# Designing an antibody Fv against Mu-like prophage protein gp16

Target, Mu-like prophage protein gp16: MKSKYIKLIHIAKSQLNLDDDTYRHLLLNITKKTSTKDMTVWELEKILNNFKSKGFKVKSSKKTGKITATEPVHKKIRSLWLALADAGEIKNRSEKAINSYVKRITGVEVMDWLTKKQARVVIESLKSWQARI

Starting Fv: VH: DVQLQESGPSLVKPSQTLSLTCSVTGDSITDKEWSWIRKFPGNRLEYMGYVVLEGLTLYNPSLKSRISITRDTSKNQYYLDLNSVTTEDTATYYCANLIKDYWGQGTLVTVSA VL: DIVLTQSPATLSVTPGNSVSLSCRASQSVSILLHWYQQKSHESPRLLIKAISTRLSGIPSRFSGSGSGTDFTLSINSVETEDFGMYFCQQASGPDITFGGGTKLEIK

Here is the predicted structure of the unmutated complex.
């Protein structure tokens, strides 16, 4: 019951590649709580539905579910960000800094909310920045 | 050898759209950053923005929704449209690739009644 | 936006003497700080990329230095061909900006 929902929420956090700050902000916005331990089944279901709307796919017991891989475009954005940091261009490696950049490029507040087209714009802008090195 | 050549009107009236073409020879405009830069009277340079992929652009926020940069890869050209111009838009306009240090010769556009 | 402030606005020098041109950033700039030269009736030309890397064909009398918010273009033993406008430019992030320029003229 509750333990199943909590497990799925933790899998979704991992699959969506959410850092702790972003994850807890989402929980707070949806339920006004920061820990799944303190939530009712109803609150846990609201969080899970929110994560499903962001692309989380439940791997069911072999029915229709397949756990989608971590979003490749988010991994690419993070990889490019970290490469720029390794090159000395970026001091702040955090998800918050990535989201600030995403907002500057697309107007979208967090990387998790990018459409495929918007994510491609972000990726190309980071590639252009990298090409200047 | 790569050459960039700006073309378009030298005189534009206030409130109209300034439209310029950059013709590129010796290199393809695909997958590379291609920019517009302008130089005001008094020698101040302003980076206006770039295009890399069709529909993928980045603009100087000070130009907001007035600017559009587009390209036509079949003609190896890219374009600047600047809407609702005022006399403050009078400048020499350059097309450029800053990574490769390619610059056009520049074209003076005067905005006046 | 990162504002680049160049000083002095005009610098008069006798050929053979050395000069330093200043570029100050409103906030810390990493490695993508470049120097351009523009002579009368010409397009800008890149001299120094990434603070201190001189491009092929640029005379060794040109050098760049600095970090953080303070950057310098040095010209040792200025020659008459060196007069013109000099611009710093930063290219870190989405918002590329240029300095206001320094005019180098022969005294």
């Amino acid at each position: 019951m509750k333990s199943k929902y909590i497990k799925l929420i933790h899998i979704a956090k991992s699959q969506l590649n959410l850092d702790d700050d972003t994850y807890r902000h989402l929980l707070l916005n949806i339920t006004k709580k920061t820990s799944t331990k303190d939530m009712t089944v109803w609150e846990l279901e609201k969080i899970l539905n929110n994560f499903k709307s962001k692309g989380f796919k439940v791997k069911s017991s072999k029915k229709t579910g397949k756990i989608t891989a971590t979003e490749p475009v988010h991994k690419k954005i993070r990889s490019l960000w970290l490469a720029l940091a390794d090159a000395g261009e970026i001091k702040n490696r955090s998800e918050k800094a990535i989201n600030s950049y995403v907002k500057r490029i697309t107007g979208v507040e967090v990387m998790d909310w990018l459409t495929k087209k918007q994510a491609r714009v972000v990726i190309e802008s980071l590639k252009s920045w990298q090409a200047r090195i | 050898d790569v050459q960039l050549q700006e073309s378009g009107p030298s005189l534009v009236k206030p409130s109209q759209t300034l439209s310029l073409t950059c013709s590129v020879t010796g290199d393809s405009i695909t997958d590379k950053e291609w920019s517009w830069i302008r130089k005001f009277p008094g020698n101040r340079l302003e980076y206006m923005g770039y295009v890399v992929l069709e529909g993928l652009t980045l603009y100087n926020p000070s130009l907001k929704s007035r600017i559009s940069i587009t390209r036509d890869t079949s003609k190896n050209q890219y374009y600047l449209d600047l809407n609702s111009v005022t006399t403050e838009d009078t400048a020499t306009y350059y097309c450029a690739n800053l990574i490769k240090d390619y610059w056009g010769q520049g074209t003076l556009v005067t905005v006046s009644a | 936006d990162i504002v680049l402030t160049q000083s002095p606005a005009t610098l008069s020098v006798t050929p053979g003497n050395s000069v330093s041109l200043s570029c100050r950033a409103s906030q810390s700039v990493s490695i993508l700080l470049h120097w351009y030269q523009q002579k009368s009736h010409e397009s800008p030309r890149l001299l120094i990329k990434a603070i201190s890397t001189r491009l092929s064909g640029i005379p060794s009398r040109f050098s760049g230095s600095g970090s953080g918010t303070d950057f310098t273009l040095s010209i040792n033993s200025v020659e008459t061909e060196d007069f013109g406008m000099y611009f710093c430019q930063q290219a870190s992030g989405p918002d590329i900006t240029f300095g206001g320029g320094t005019k180098l003229e022969i005294k």

All structures and binding effects here are model predictions, and experiments might show something different.

## CDR-H2 and the CDR-L3 aspartate

Round 1 tries H:Y50R, which is predicted to weaken binding. (H: and L: mark the binder's heavy and light chains, target residues have no prefix, and each chain is numbered sequentially.) The tyrosine only grazes S125, S128 and R132. Arginine hydrogen-bonds to S128 but brings positive charge near R132, which loses its salt bridge with H:E33. Repulsion probably outweighs the new bond, so the starting design remains the reference, the best so far.

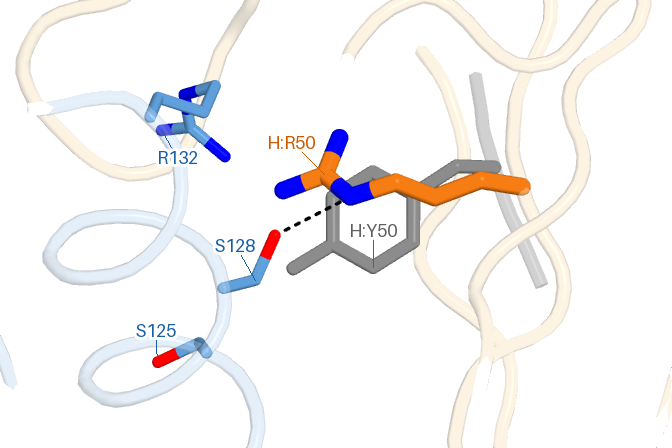
H:Y50R beside S125, S128 and R132, with the old side chain gray, the new one orange and target residues blue. Dashes in these pictures mark polar contacts in a single prediction; the text follows the consensus of the predictions, so the two can differ.

In round 2, L:D95R is also predicted to weaken binding. This CDR-L3 aspartate forms a salt bridge with R104, and the variant has no reliable pose. Replacing an attractive charge pair with a repulsive one is the likely cause.

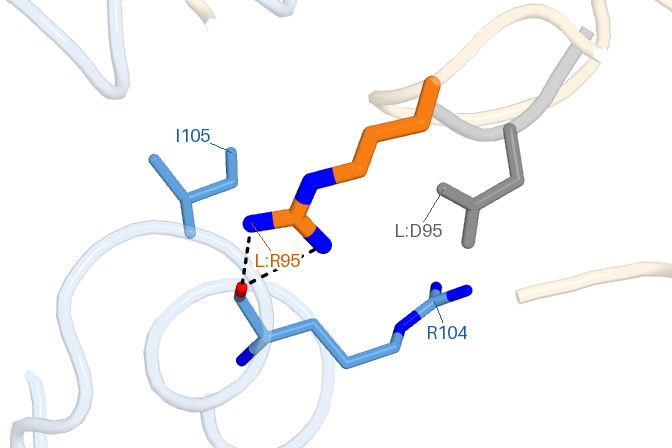
L:D95R with target residues R104 and I105.

Round 3 brings H:L56F, predicted to strengthen binding. Leucine lies against R120, V121 and E124, and phenylalanine keeps the latter two. Elsewhere, H:E33 now packs against R132 and H:Y50 against S128. The broad ring may cover this helical surface better and help its neighbours settle. The variant becomes the reference.

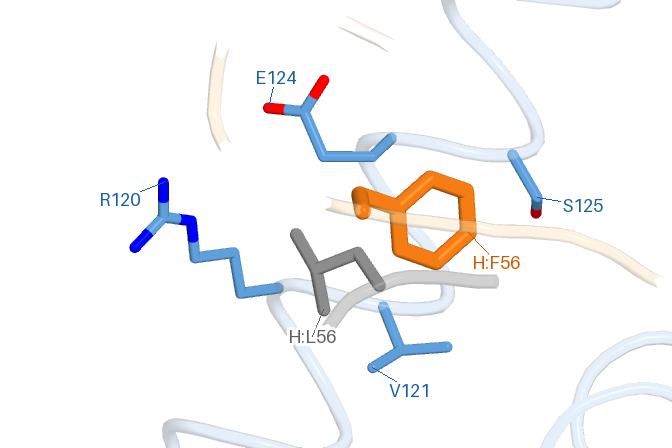
H:L56F with target residues R120, V121, E124 and S125.

## The light-chain loops and the helix around S128

L:A91I+L:P94S, in round 4, is predicted to weaken binding sharply. In the reference, the L:A91 backbone hydrogen-bonds to R132, and L:P94 rests on Y101, R104 and I105. The variant cannot be placed with confidence. Isoleucine may crowd CDR-L3, or serine may sacrifice proline's rigidity and nonpolar surface; the pair cannot separate these effects.

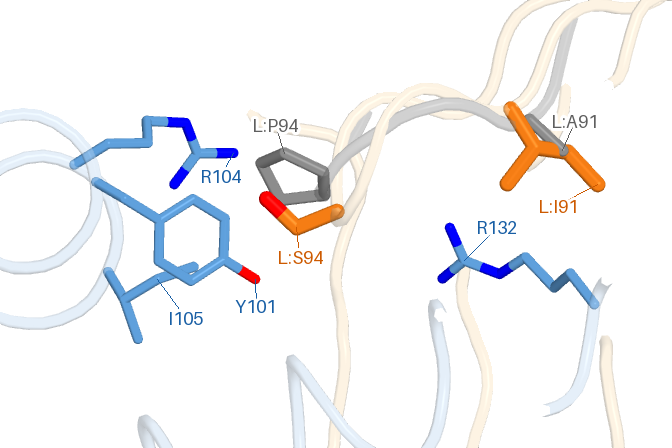
L:A91I+L:P94S laid onto the reference pose, with Y101, R104, I105 and R132.

Round 5, L:S28P, leaves predicted binding about the same. This CDR-L1 serine only brushes K91, and proline makes no lasting contact. L:S92 gains packing on W129, while L:S30 loses its hydrogen bond to the G88 backbone. The position appears peripheral, and the mutation is not kept.

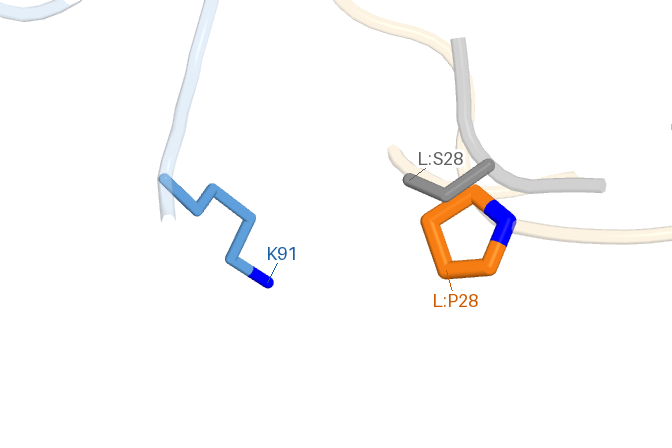
L:S28P near target residue K91.

With H:Y50D in round 6, binding is predicted to weaken greatly. The reference tyrosine now packs against S128 and hydrogen-bonds to it, whereas aspartate yields no dependable pose. An acid might seem a good partner for nearby R132, but both charges have now fared worse here, suggesting that the site prefers a large, neutral side chain.

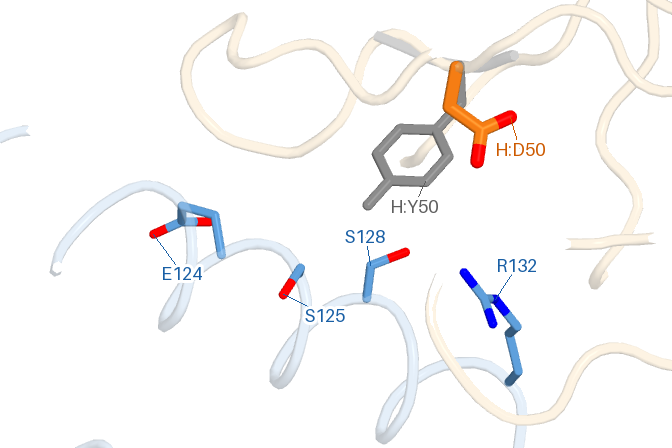
H:Y50D with target residues E124, S125, S128 and R132.

Round 7 combines L:S28L+L:S92Y, and predicted binding is much weaker. Leucine, like proline before it, finds no steady partner. Tyrosine reaches W129 but gives up the serine's hydrogen bond to E89, and the bonds from L:S30 to G88 and L:I31 to E89 also disappear. Disruption around this target loop plausibly explains the loss, though neither mutation is tested alone.

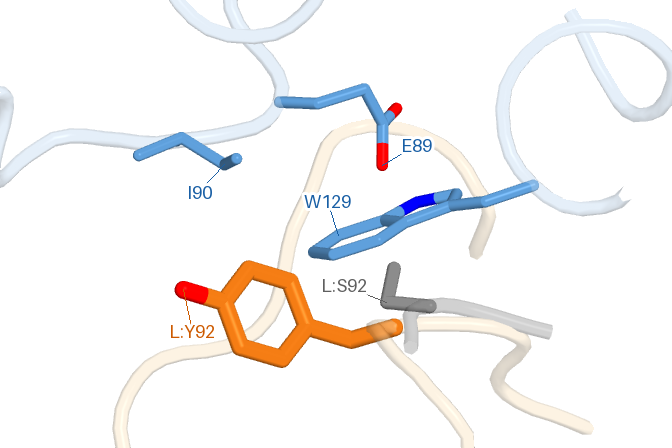
L:S92Y with target residues E89, I90 and W129.

## The I105 patch and the E89 loop

H:L58I is predicted to strengthen binding in round 8. In the reference, this CDR-H2 leucine is barely in reach of I105; isoleucine packs against both I105 and S125. H:Y50 trades packing on S128 for a hydrogen bond to R132, H:E33 hydrogen-bonds to S128, and H:V52 meets E124. Since the two side chains are isomers, the gain probably comes from shape. This design is the new reference.

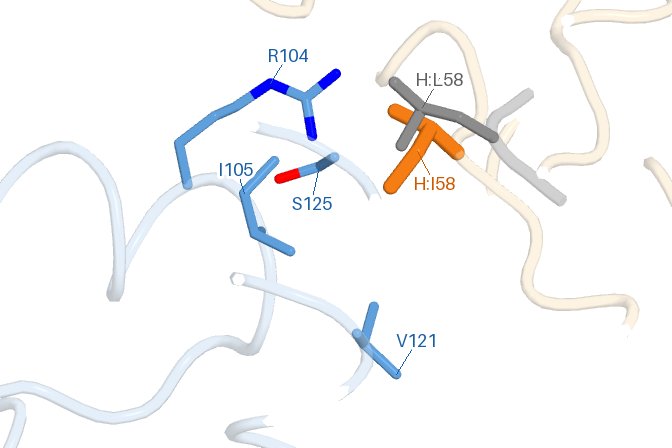
H:L58I with target residues R104, I105, V121 and S125.

Round 9 tests L:S92E+L:G93L, which is predicted to weaken binding severely. The serine hydrogen-bonds to E89 and the glycine backbone to R132, but the variant has no trustworthy pose. Glutamate could repel E89, and leucine could strain or crowd the loop. Either or both may be responsible.

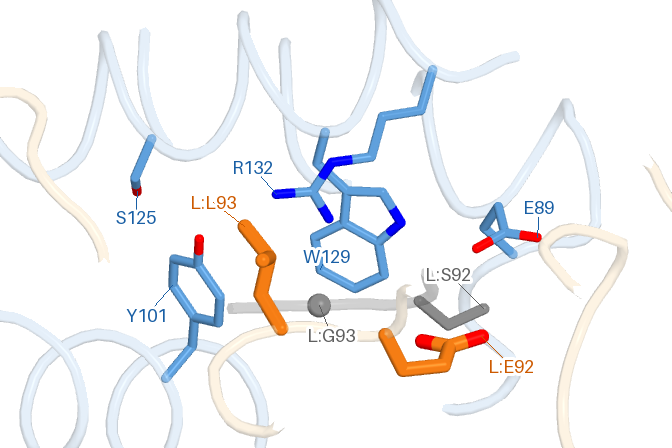
L:S92E+L:G93L laid onto the reference pose, with E89, Y101, S125, W129 and R132.

For L:S30K+L:G93S, round 10 predicts far weaker binding. Lysine packs against E89 and K91 but lacks the old hydrogen bond to G88. L:S93 hydrogen-bonds to Y101 and touches W129, in place of glycine's backbone bond to R132. H:Y50 also loses its bond to R132, and H:E54 its salt bridge with R120. The new contacts seem a poor exchange, although the cost cannot be assigned to one mutation.

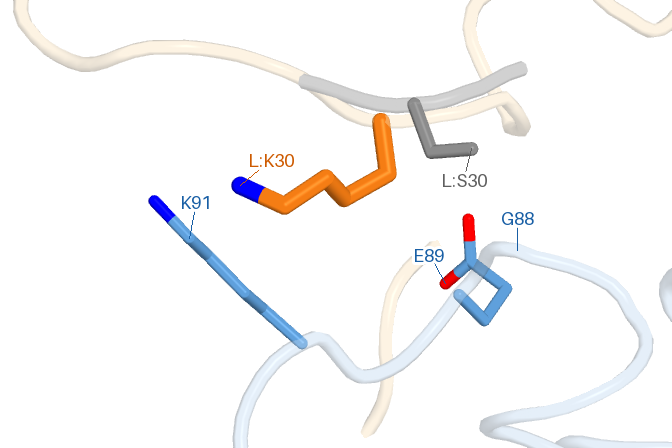
L:S30K with target residues G88, E89 and K91.

Round 11 makes L:L32R, and binding is predicted to weaken markedly. This CDR-L1 leucine sits against E89, R132 and I133. Arginine keeps these partners, reaches Q130, and adds a salt bridge with E89 and a hydrogen bond to the W129 backbone. However, H:I99 in CDR-H3 loses its packing on A131 and R132. The longer, charged side chain may shift the whole Fv, so local gains can mislead.

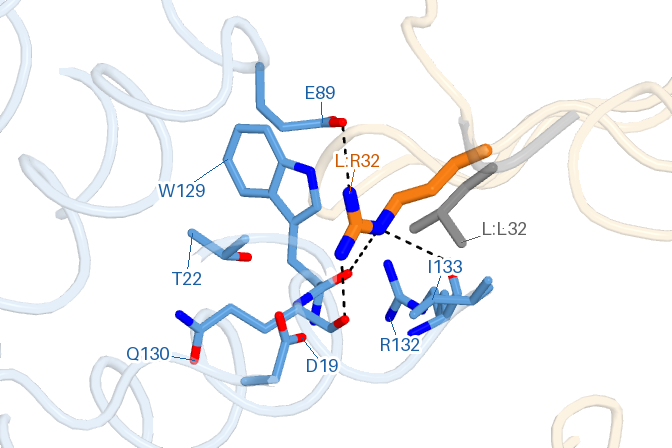
L:L32R, the old binder laid onto the new pose, with D19, T22, E89, W129, Q130, R132 and I133.

## Contacts with R132, E124 and R104

In round 12, L:A91G makes essentially no difference to predicted binding. Glycine preserves alanine's backbone hydrogen bond to R132, so the methyl group appears dispensable. The reference keeps alanine.

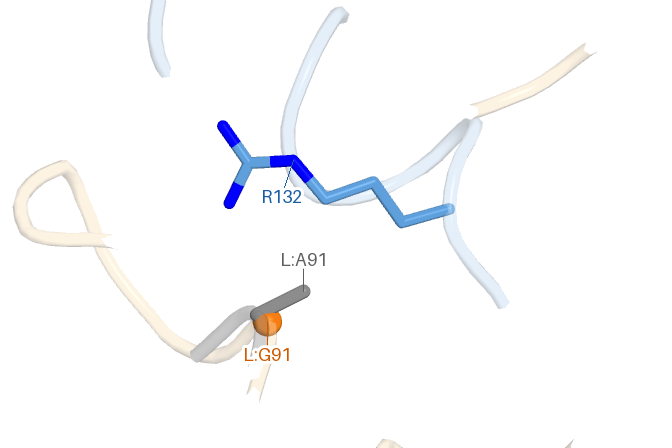
L:A91G beside target residue R132.

Round 13 pairs H:L53S+L:S30G, which is predicted to strengthen binding. In CDR-H2, leucine's packing on E124 dwindles to a slight touch from serine. In CDR-L1, glycine gives up the hydrogen bond to G88 and the packing on E89. Its neighbours engage instead: L:I31 packs against E89, and the L:L32 backbone hydrogen-bonds to it. Smaller residues may let the loops seat more closely, but neither mutation can take the credit alone. Both enter the reference.

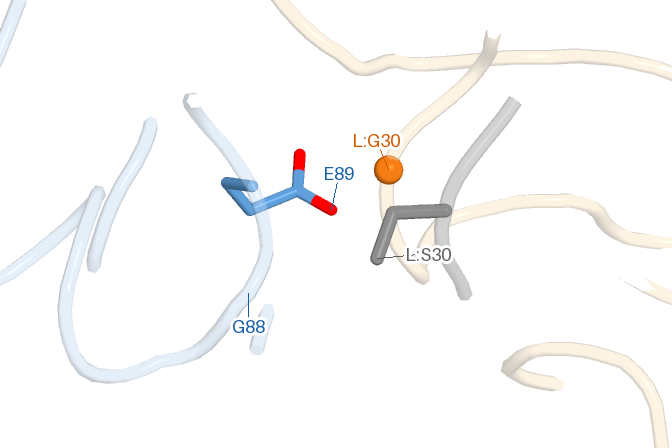
L:S30G with target residues G88 and E89.

L:D95I follows in round 14 and is predicted to weaken binding substantially. Aspartate packs against R104 and forms a salt bridge with it, while isoleucine hardly reaches it. H:E33 also loses its hydrogen bond to S128 and its packing on S128 and R132. Together with round 2, this suggests that the negative charge helps anchor the Fv.

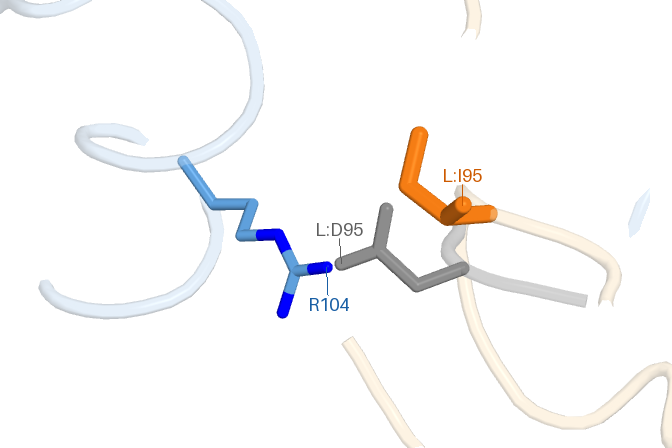
L:D95I beside target residue R104.

In round 15, H:S53G is predicted to weaken binding. Serine's faint contact with E124 vanishes, and H:E33 loses the same contacts as in round 14, though H:Y50 regains packing on S128. So small a local change does not explain the result well; glycine may make CDR-H2 too flexible. Serine stays.

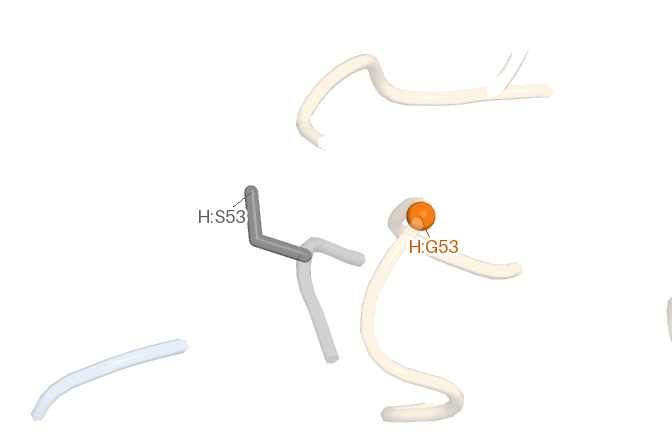
H:S53G, with the old binder laid onto the new pose and no target residue close enough to draw.

## The whole interface

The best design carries H:L53S+H:L56F+H:L58I+L:S30G. It has a confidently modelled interface and is predicted to bind far more strongly than the starting Fv.

Final Fv: VH: DVQLQESGPSLVKPSQTLSLTCSVTGDSITDKEWSWIRKFPGNRLEYMGYVVSEGFTIYNPSLKSRISITRDTSKNQYYLDLNSVTTEDTATYYCANLIKDYWGQGTLVTVSA VL: DIVLTQSPATLSVTPGNSVSLSCRASQSVGILLHWYQQKSHESPRLLIKAISTRLSGIPSRFSGSGSGTDFTLSINSVETEDFGMYFCQQASGPDITFGGGTKLEIK

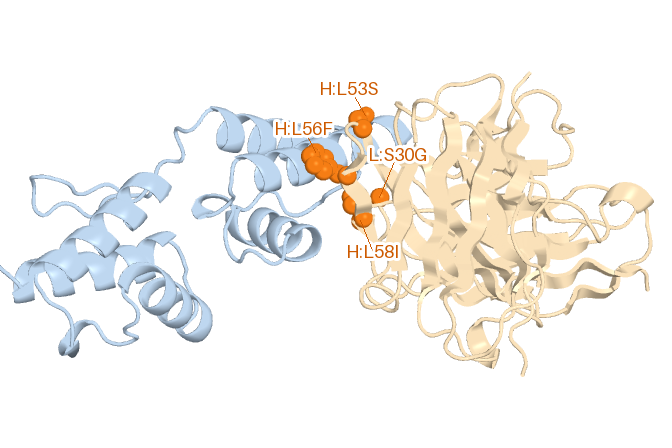
The final complex, with the target pale blue, the binder pale orange and side chains that differ from the start as orange spheres.

The predictions favor an acidic partner for each of the target's arginines R104, R120 and R132, supplied by L:D95, H:E54 and H:E33, though only the first is tested directly. R132 is a hub, also held by H:Y50, the backbones of L:A91 and L:G93, and nonpolar L:L32, L:I96 and H:I99.

The helical surface favors well-shaped hydrophobic side chains: phenylalanine at H:56 over V121 and E124, and isoleucine at H:58 against I105 and S125, with L:P94 also covering I105. The E89 loop appears to suit backbone hydrogen bonds from CDR-L1 and a small polar residue at L:92. Glycine at L:30 and serine at H:53 are favored as a pair.

The predictions argue against either charge at H:50, arginine at L:32, glycine at H:53 and losing the acid at L:95. Larger residues at L:91 to L:93 also look unfavorable, although they appear only in double mutants. New contacts seem worthwhile only when the network around R132, R104 and E89 survives them.